The target is a HicB-like antitoxin domain-containing protein from unclassified Euryarchaeota.

Target sequence: MKYRIVLEYDPATRHYTATVPGLPGLILDAKSEKEAVKLAREGIALYLEELSAVPRQGSRGPSEPLRAKILTVDV

Starting antibody Fv, with heavy (HC) and light (LC) chains each numbered sequentially: VH: DVQLVESGGGLVQPGGSRKLSCSASGFTFSLRAMHWVRQAPEKGLEWVAYISQDGNDKYYADTVKGRFTISRDDPKNTLFLQMTSLRSEDTAMYYCVRSIPFYIPFPNIFWGQGTTLTVSS VL: DIVMTQATSSVPVTPGESVSISCRSSKSLLNREGFNLLYWFLQRPGQSPQLLIYRASNRASGVPDRFSGSGSGTAFTLTISRLEAEDVGVYYCMQGLDYRWTFGAGTKLELK

Predicted starting complex, target first:
């Protein structure tokens, strides 16, 4: 399953906030893009476990021209 | 169904050692951060130790630092607390507690049933 | 360490009444994502703690709607409406801002 994640960087704190459009309410805090991808994989797997025993196809919502990066992770 | 079952408590003399275990089932253990929390007789709750889901980050309360070691064996779905140099003030019910290191719209904390440690002459 | 204060140690209660339990923290529990990392637990006699409220205001699974949490920053309240006899026990608040949890001393609800 592939999921898109949206990374938003805060220059004041030098942290990233990651969200997953297909999984409402999943929010990750990371100090680097590499950490954000790692936490996203774990967070997505955990979210899907809480929803059901069977993973669902993630959202592939329209790609947007954002100030944040949009990343795809495989779970 | 989610289960956390602690074991390994009992009576120990001061200065002794003991290893507590917590057997987990009903969820993916390797995705969860884990804690030990204790409760002395007729007292409140005291956080003891933390281990991250990947096992790379371990933290301890000042009252146990240097004496207790938290560890996990993910293939066996088991959390451990190795205790040394035990003191009478370590007498407590010890709980294994599952947490989640992310913000998700689900309940994220689950307590085991506890195991009693008594440190007495 | 973040100090969690429950000023009231015991509250005598009668079934059917509404009860509020207060909790204050020495530091704001509002994180930069906008969540208040405050949790409420109930420990019934002879039992382990159970989660009632996570992130200040969200009820855990199976918790009746007579339980509600409110507050932000440093001041939080658990409200029990139409209290039932099974609601007696010790209520603890906890901060979970990071891995180092700290608990309030507990507020015991007991029947009059």
């Amino acid at each position: 399953m592939k999921y898109r994640i949206v990374l938003e960087y805060d220059p004041a704190t030098r942290h990233y906030t990651a969200t997953v459009p297909g999984l409402p309410g999943l929010i990750l805090d990371a100090k680097s893009e590499k950490e954000a991808v790692k936490l996203a994989r774990e967070g997505i797997a955990l979210y899907l476990e809480e929803l059901s025993a069977v993973p669902r196809q993630g959202s592939r919502g329209p790609s947007e021209p954002l100030r944040a990066k949009i990343l795809t992770v495989d779970v | 169904d989610v289960q956390l079952v602690e074991s390994g408590g009992g009576l120990v003399q001061p200065g002794g050692s003991r290893k507590l275990s917590c057997s987990a089932s009903g969820f993916t253990f390797s995705l969860r951060a884990m804690h030990w929390v204790r409760q002395a007789p007729e007292k409140g709750l005291e956080w003891v130790a933390y281990i991250s889901q990947d096992g790379n980050d371990k933290y301890y309360a000042d009252t146990v630092k240097g004496r207790f070691t938290i560890s996990r064996d993910d293939p066996k779905n088991t959390l451990f607390l190795q205790m040394t140099s035990l003191r009478s003030e370590d007498t407590a019910m010890y709980y294994c507690v599952r947490s989640i290191p992310f913000y998700i719209p689900f309940p994220n904390i689950f307590w085991g049933q506890g195991t009693t440690l008594t440190v007495s002459s | 360490d973040i100090v969690m204060t429950q000023a009231t140690s015991s509250v005598p209660v009668t079934p059917g009444e509404s009860v509020s339990i207060s909790c204050r923290s020495s530091k704001s529990l509002l994180n930069r994502e906008g969540f208040n990392l405050l949790y409420w637990f109930l420990q019934r006699p002879g039992q382990s703690p159970q989660l009632l409220i996570y992130r200040a205001s969200n009820r855990a699974s199976g918790v009746p709607d007579r339980f509600s949490g409110s507050g932000s920053g440093t001041a939080f309240t658990l409200t029990i409406s139409r209290l039932e006899a099974e609601d007696v026990g010790v209520y603890y608040c906890m901060q979970g801002l990071d891995y180092r949890w700290t608990f309030g001393a507990g507020t015991k609800l007991e029947l009059k």

Every structure and effect on binding described here comes from computation rather than experiment.

The first variant combines HC Pro101Met and HC Phe106His, and its complex with the target is predicted to be far weaker than that of the starting design, the initial baseline. Both positions lie in CDR-H3. Pro101 makes no steady contact, whereas Phe106 packs against target Tyr47, Glu50 and Leu51. The variant cannot be placed reliably on the target. Losing proline's rigidity or making position 106 more polar could each be responsible.

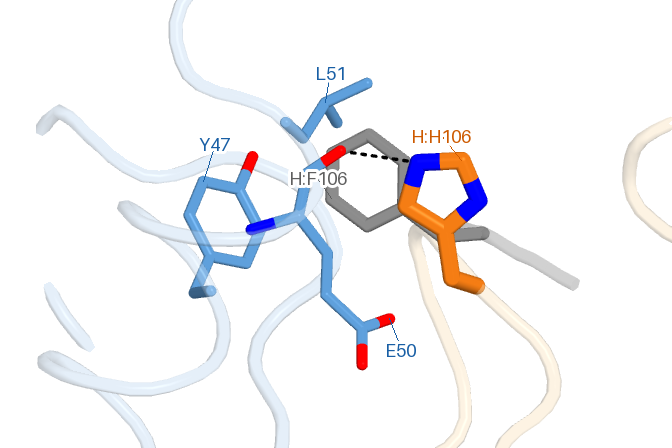
HC Phe106His beside target Tyr47, Glu50 and Leu51, with the old side chain gray, the new one orange and target residues blue. Each close-up shows one of several predicted models, with close polar atoms joined by dashes; the description keeps to bonds found in a majority of the models.

Pairing HC Arg32Tyr with HC Phe106His is strongly detrimental to predicted binding. In the baseline, HC Arg32 of CDR-H1 packs on target Leu46 and forms salt bridges with Glu49 and Glu50, which tyrosine cannot do. Again no dependable pose emerges. Suspicion falls on the histidine common to both variants, although neither isolates it.

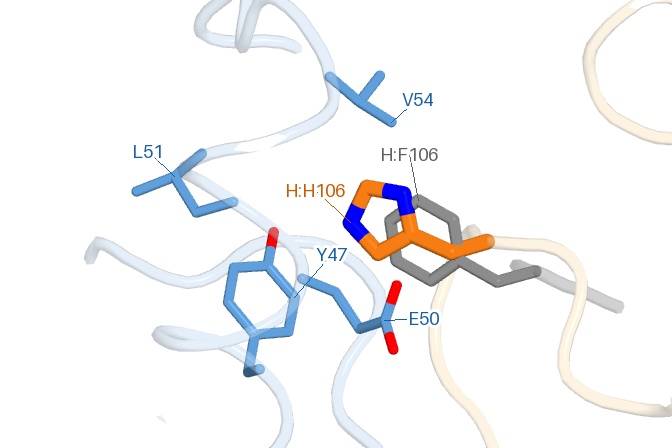
HC Phe106His with target Tyr47, Glu50, Leu51 and Val54.

For LC Glu33Phe together with LC Asp98Glu, predicted binding is improved. In CDR-L1, Glu33 touches only target Ile27, while phenylalanine extends across Thr17, Ile27 and Asp29. The ring plausibly covers more surface and removes a negative charge near Asp29. Position 98, in CDR-L3, makes no steady contact with either side chain, but its contribution cannot be separated out. Both substitutions enter the baseline.

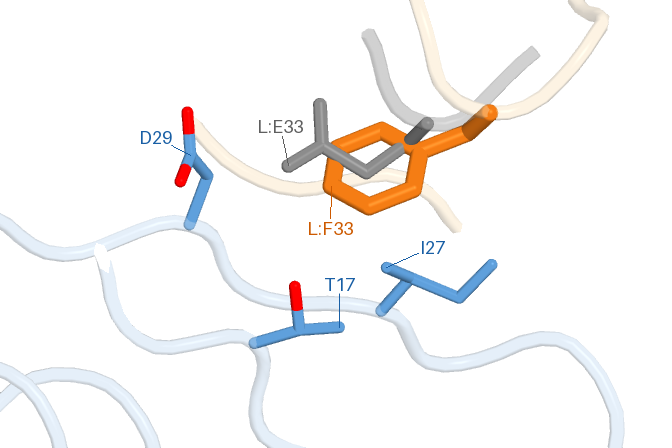
LC Glu33Phe with target Thr17, Ile27 and Asp29.

Following HC Tyr103Lys, the target is expected to be bound far less well than by the baseline. Tyr103 of CDR-H3 packs against target Ile27 and forms a backbone-to-backbone hydrogen bond with it. The lysine variant has no reliable pose. Lysine could in principle make the same backbone bond, so a flexible, charged side chain is probably a poor replacement for the ring on this hydrophobic surface.

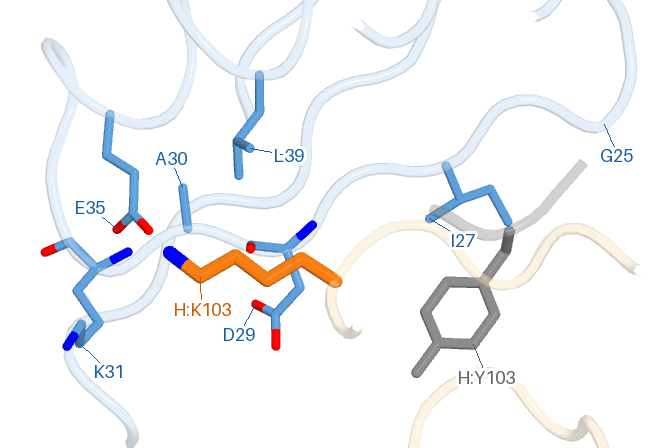
HC Tyr103Lys, laid onto the earlier design's pose, with target residues including Gly25, Ile27 and Asp29.

As a variant of the baseline, HC Ile100Thr is a stronger predicted binder. This CDR-H3 residue packs on target Leu46 both before and after, so the contacts do not explain the gain. Threonine keeps the β-branched shape while being smaller and more polar, which may suit the loop. The substitution is carried forward.

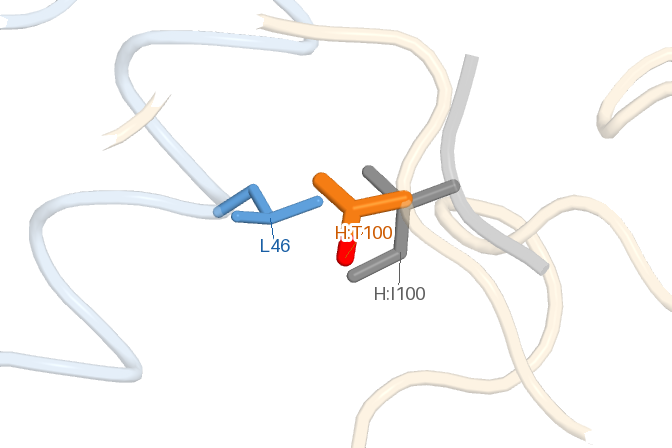
HC Ile100Thr with target Leu46.

HC Asn108Asp amounts to a gain for predicted binding. Neither asparagine nor aspartate at this CDR-H3 position contacts the target steadily. The added charge might influence the loop's conformation, but the interface offers no direct explanation. Asp108 joins the baseline.

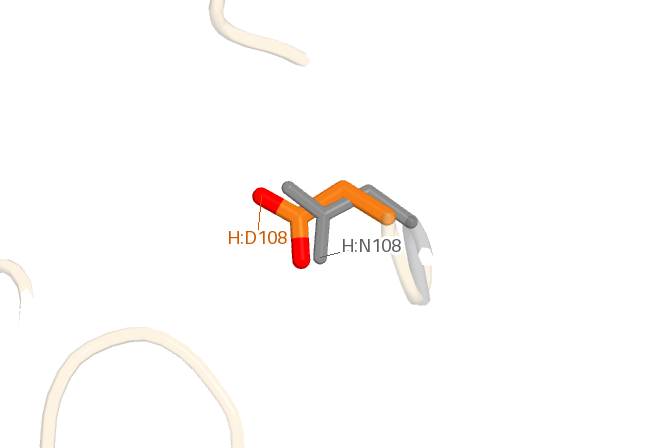
HC Asn108Asp, with no target residue close enough to be drawn.

The complex between the target and the HC Phe106Ile variant is predicted to be much weaker than the baseline complex. Isoleucine still packs on target Glu50 and Leu51 but loses Tyr47, which HC Ile104 now touches. This single substitution suggests that hydrophobicity is not enough at position 106, and that the reach and flat face of phenylalanine matter. The baseline keeps Phe106.

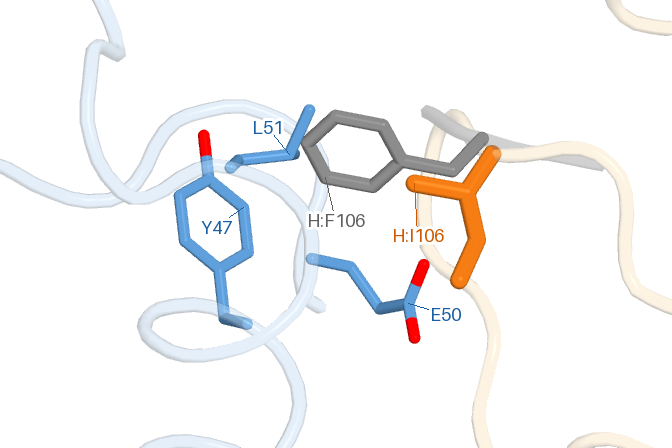
HC Phe106Ile with target Tyr47, Glu50 and Leu51.

The combination of HC Tyr103Phe and HC Pro105Trp is highly detrimental in the prediction. Phe103 retains the backbone hydrogen bond to target Ile27 but no longer packs against it. Pro105 of CDR-H3 rests on target Gly25 and Tyr47; tryptophan keeps the Tyr47 contact and trades the Gly25 packing for a backbone hydrogen bond.

Elsewhere, HC Gln53, Asp54 and Ile104 gain packing on target Glu42, Lys38 and Leu26, respectively, while HC Phe106 loses Tyr47 and Leu51. The bulky indole may displace its neighbor, though the two substitutions cannot be judged separately.

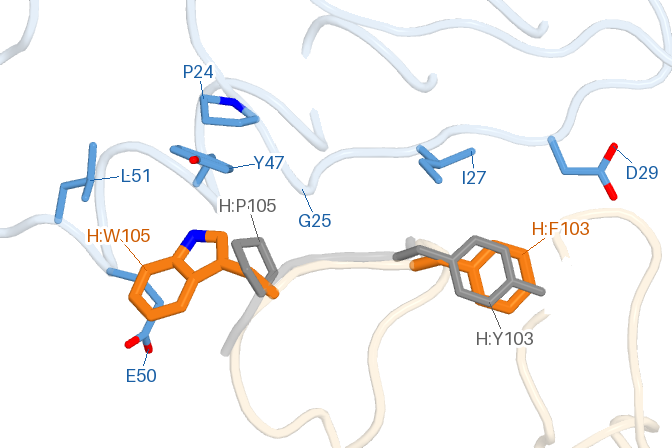
HC Pro105Trp and HC Tyr103Phe with target residues including Gly25, Ile27, Tyr47 and Leu51.

With HC Phe106Leu, predicted binding is weakened relative to the baseline. Of phenylalanine's three target partners, leucine keeps Glu50 and loses Tyr47 and Leu51. Both aliphatic replacements thus miss Tyr47, supporting a need for the phenyl ring. The contacts do not explain why leucine costs less than isoleucine while touching less of the target.

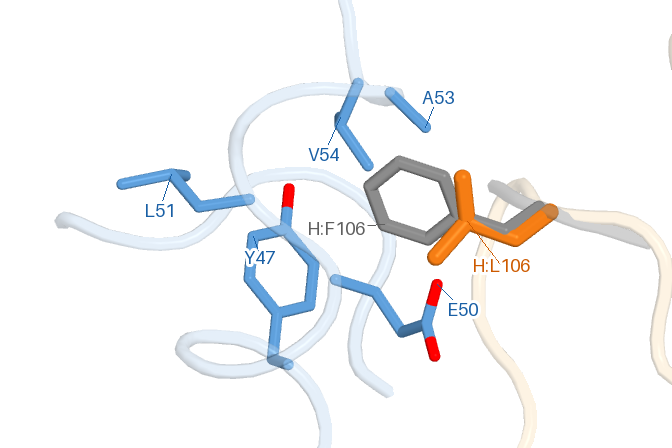
HC Phe106Leu with target residues including Tyr47, Glu50 and Leu51.

After HC Leu31Tyr and LC Arg32Tyr, the target is expected to be bound far more weakly. At HC position 31, in CDR-H1, tyrosine packs on the same helical target residues as leucine: Glu42, Ala45 and Leu46. The visible change is in CDR-L1. In the current baseline, LC Arg32 forms salt bridges with target Asp10 and Asp29 and a hydrogen bond to Thr17, whereas tyrosine makes only a hydrogen bond to Asp10. Lost charge pairing is a likely cause, although the HC substitution may contribute.

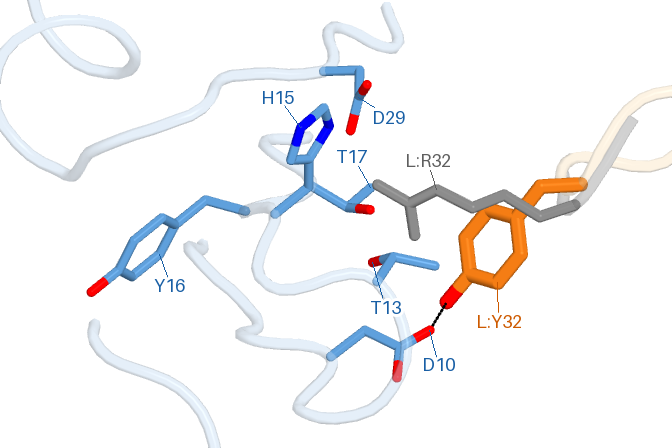
LC Arg32Tyr with target residues including Asp10, Thr17 and Asp29.

On its own, HC Arg32Tyr gives a predicted binder about as effective as the baseline. Tyrosine preserves the packing on target Leu46 but gives up the salt bridge with Glu50, and HC Ile104 loses its Leu46 contact. This salt bridge therefore appears dispensable. The result also points toward HC Phe106His as the source of the earlier loss in their pairing, though the baseline has since changed. Arginine is retained.

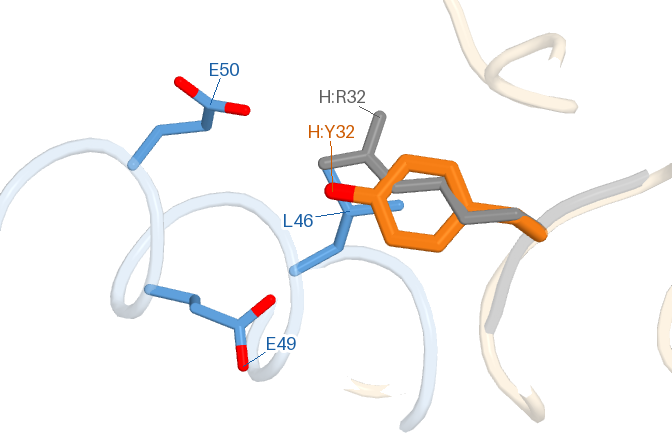
HC Arg32Tyr with target Leu46, Glu49 and Glu50.

HC Pro105Phe represents a large loss for predicted binding. Phenylalanine packs on target Gly25 and adds a backbone hydrogen bond to it, but loses Tyr47. Both aromatic residues tried here make this bond, and both variants fare poorly. Proline's compact, constrained ring probably holds CDR-H3 in a shape that is worth more than the extra hydrogen bond.

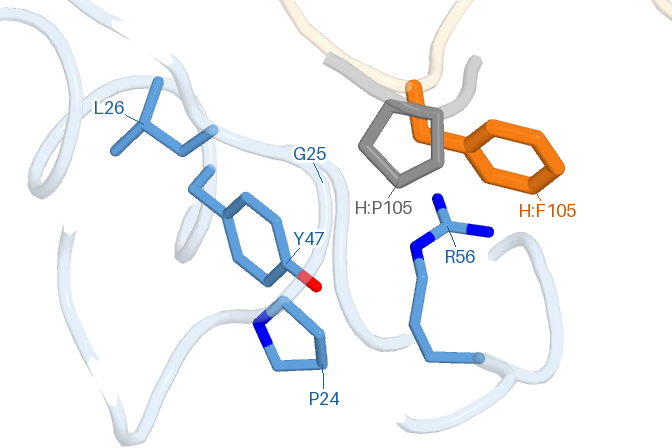
HC Pro105Phe with target residues including Gly25, Leu26 and Tyr47.

The variant carrying HC Leu31Phe and HC Gln53Thr is predicted to bind less tightly than the baseline. Phe31 keeps the packing on target Glu42, Ala45 and Leu46. In CDR-H2, Gln53 hydrogen-bonds to target Glu42, while the shorter threonine bonds to Lys38 instead. Either this change of partner or the added bulk at position 31 could account for the decline.

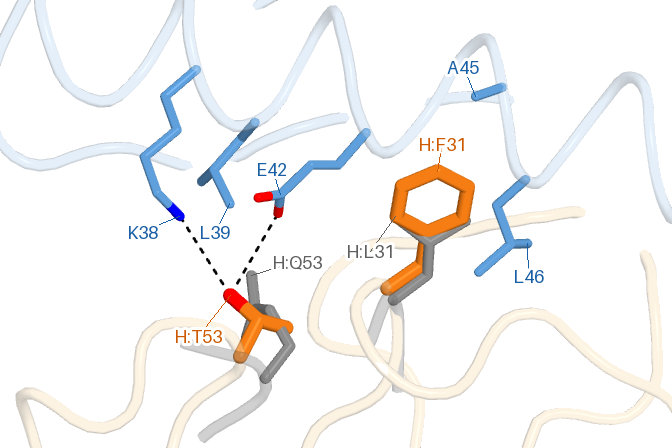
HC Leu31Phe and HC Gln53Thr with target residues including Lys38, Glu42, Ala45 and Leu46.

As far as predicted binding goes, HC Leu31Ile is essentially neutral. Isoleucine covers target Glu42, Ala45 and Leu46 just as leucine does, suggesting that this patch of helix accepts either branching pattern in a side chain of this size. Leucine stays in the baseline.

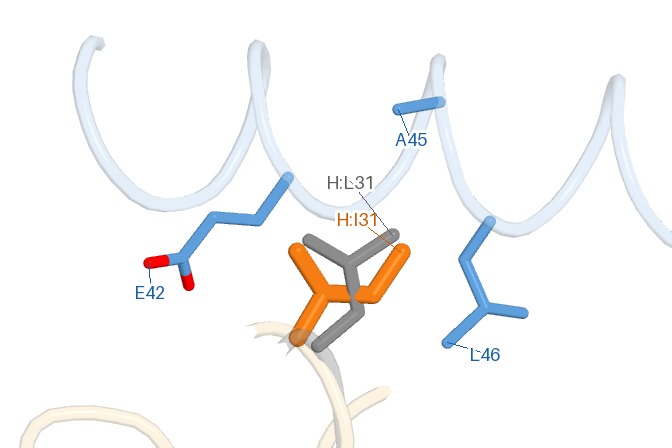
HC Leu31Ile with target Glu42, Ala45 and Leu46.

For LC Arg32Gln, the prediction is weaker binding. The salt bridges to target Asp10 and Asp29 and the hydrogen bond to Thr17 disappear, leaving glutamine only grazing Asp29. As with tyrosine, an uncharged polar group seems unable to replace a long, positive side chain between two aspartates. LC Arg32 is kept.

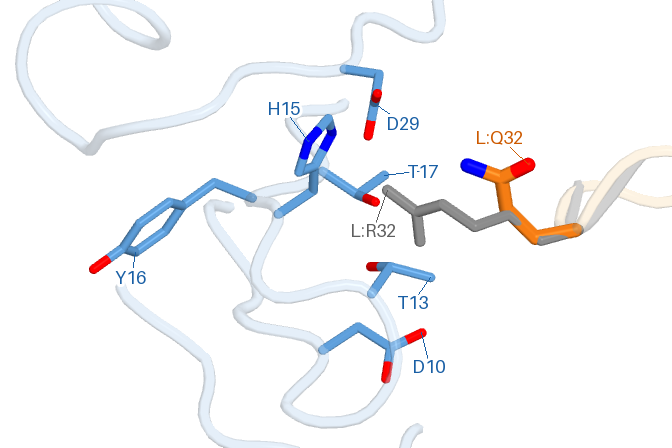
LC Arg32Gln with target residues including Asp10, Thr17 and Asp29.

Following LC Arg100Pro, the target is expected to be bound about as well as by the baseline. Neither residue at this CDR-L3 position makes steady contact with the target, which is consistent with so sharp a chemical change having little effect. The substitution is not adopted.

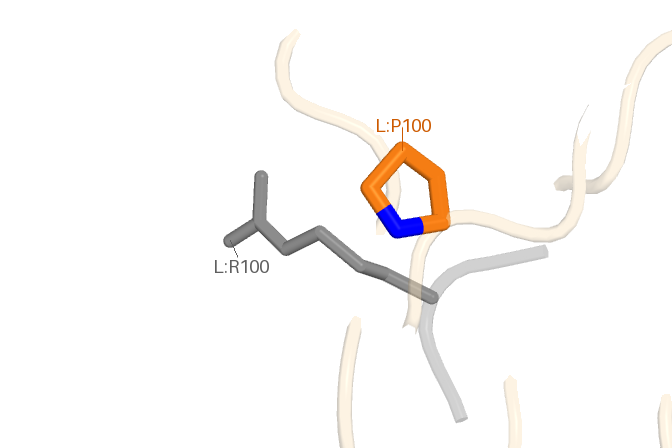
LC Arg100Pro, with no target residue near enough to be shown.

The best design therefore carries HC Ile100Thr, HC Asn108Asp, LC Glu33Phe and LC Asp98Glu. It is predicted to bind far better than the starting design, and its interface is modelled with confidence.

Final sequence: VH: DVQLVESGGGLVQPGGSRKLSCSASGFTFSLRAMHWVRQAPEKGLEWVAYISQDGNDKYYADTVKGRFTISRDDPKNTLFLQMTSLRSEDTAMYYCVRSTPFYIPFPDIFWGQGTTLTVSS VL: DIVMTQATSSVPVTPGESVSISCRSSKSLLNRFGFNLLYWFLQRPGQSPQLLIYRASNRASGVPDRFSGSGSGTAFTLTISRLEAEDVGVYYCMQGLEYRWTFGAGTKLELK

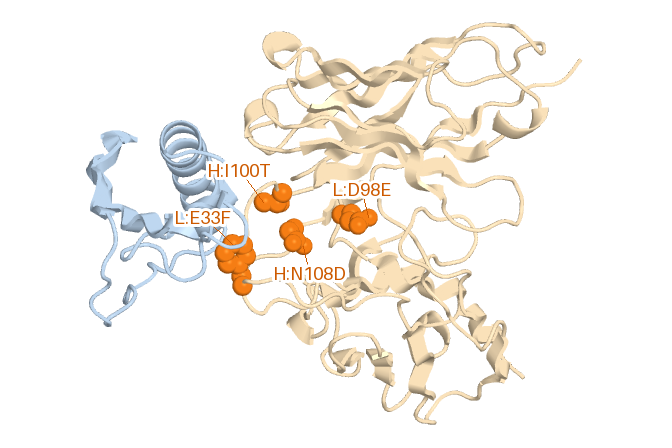
The whole final complex, with the target pale blue, the binder pale orange and the side chains that differ from the start as orange spheres.

Against this target, the predictions favor a largely hydrophobic CDR-H3 with its shape preserved. HC Phe106 is preferred on target Tyr47, Glu50 and Leu51, compact HC Pro105 on Gly25 and Tyr47, and HC Tyr103 along Ile27. HC Phe102, never varied, packs among target Leu28, Leu39, Glu42, Gly43 and Leu46. Threonine is favored over isoleucine at HC 100 and aspartate over asparagine at HC 108, for reasons the contacts do not reveal.

Around this core, the predictions favor a positive arginine at LC 32 for target Asp10 and Asp29, and probably a ring at LC 33 over Thr17, Ile27 and Asp29, though that was introduced only alongside LC Asp98Glu. HC 31 accepts leucine or isoleucine, and HC 32 arginine or tyrosine. The final model also retains hydrogen bonds from HC Thr28 to target Glu49 and HC Gln53 to Glu42, and a salt bridge from HC Asp54 to Lys38.

The predictions argue against aliphatic residues, and probably histidine, at HC 106, bulky aromatics at HC 105, lysine at HC 103 and uncharged residues at LC 32.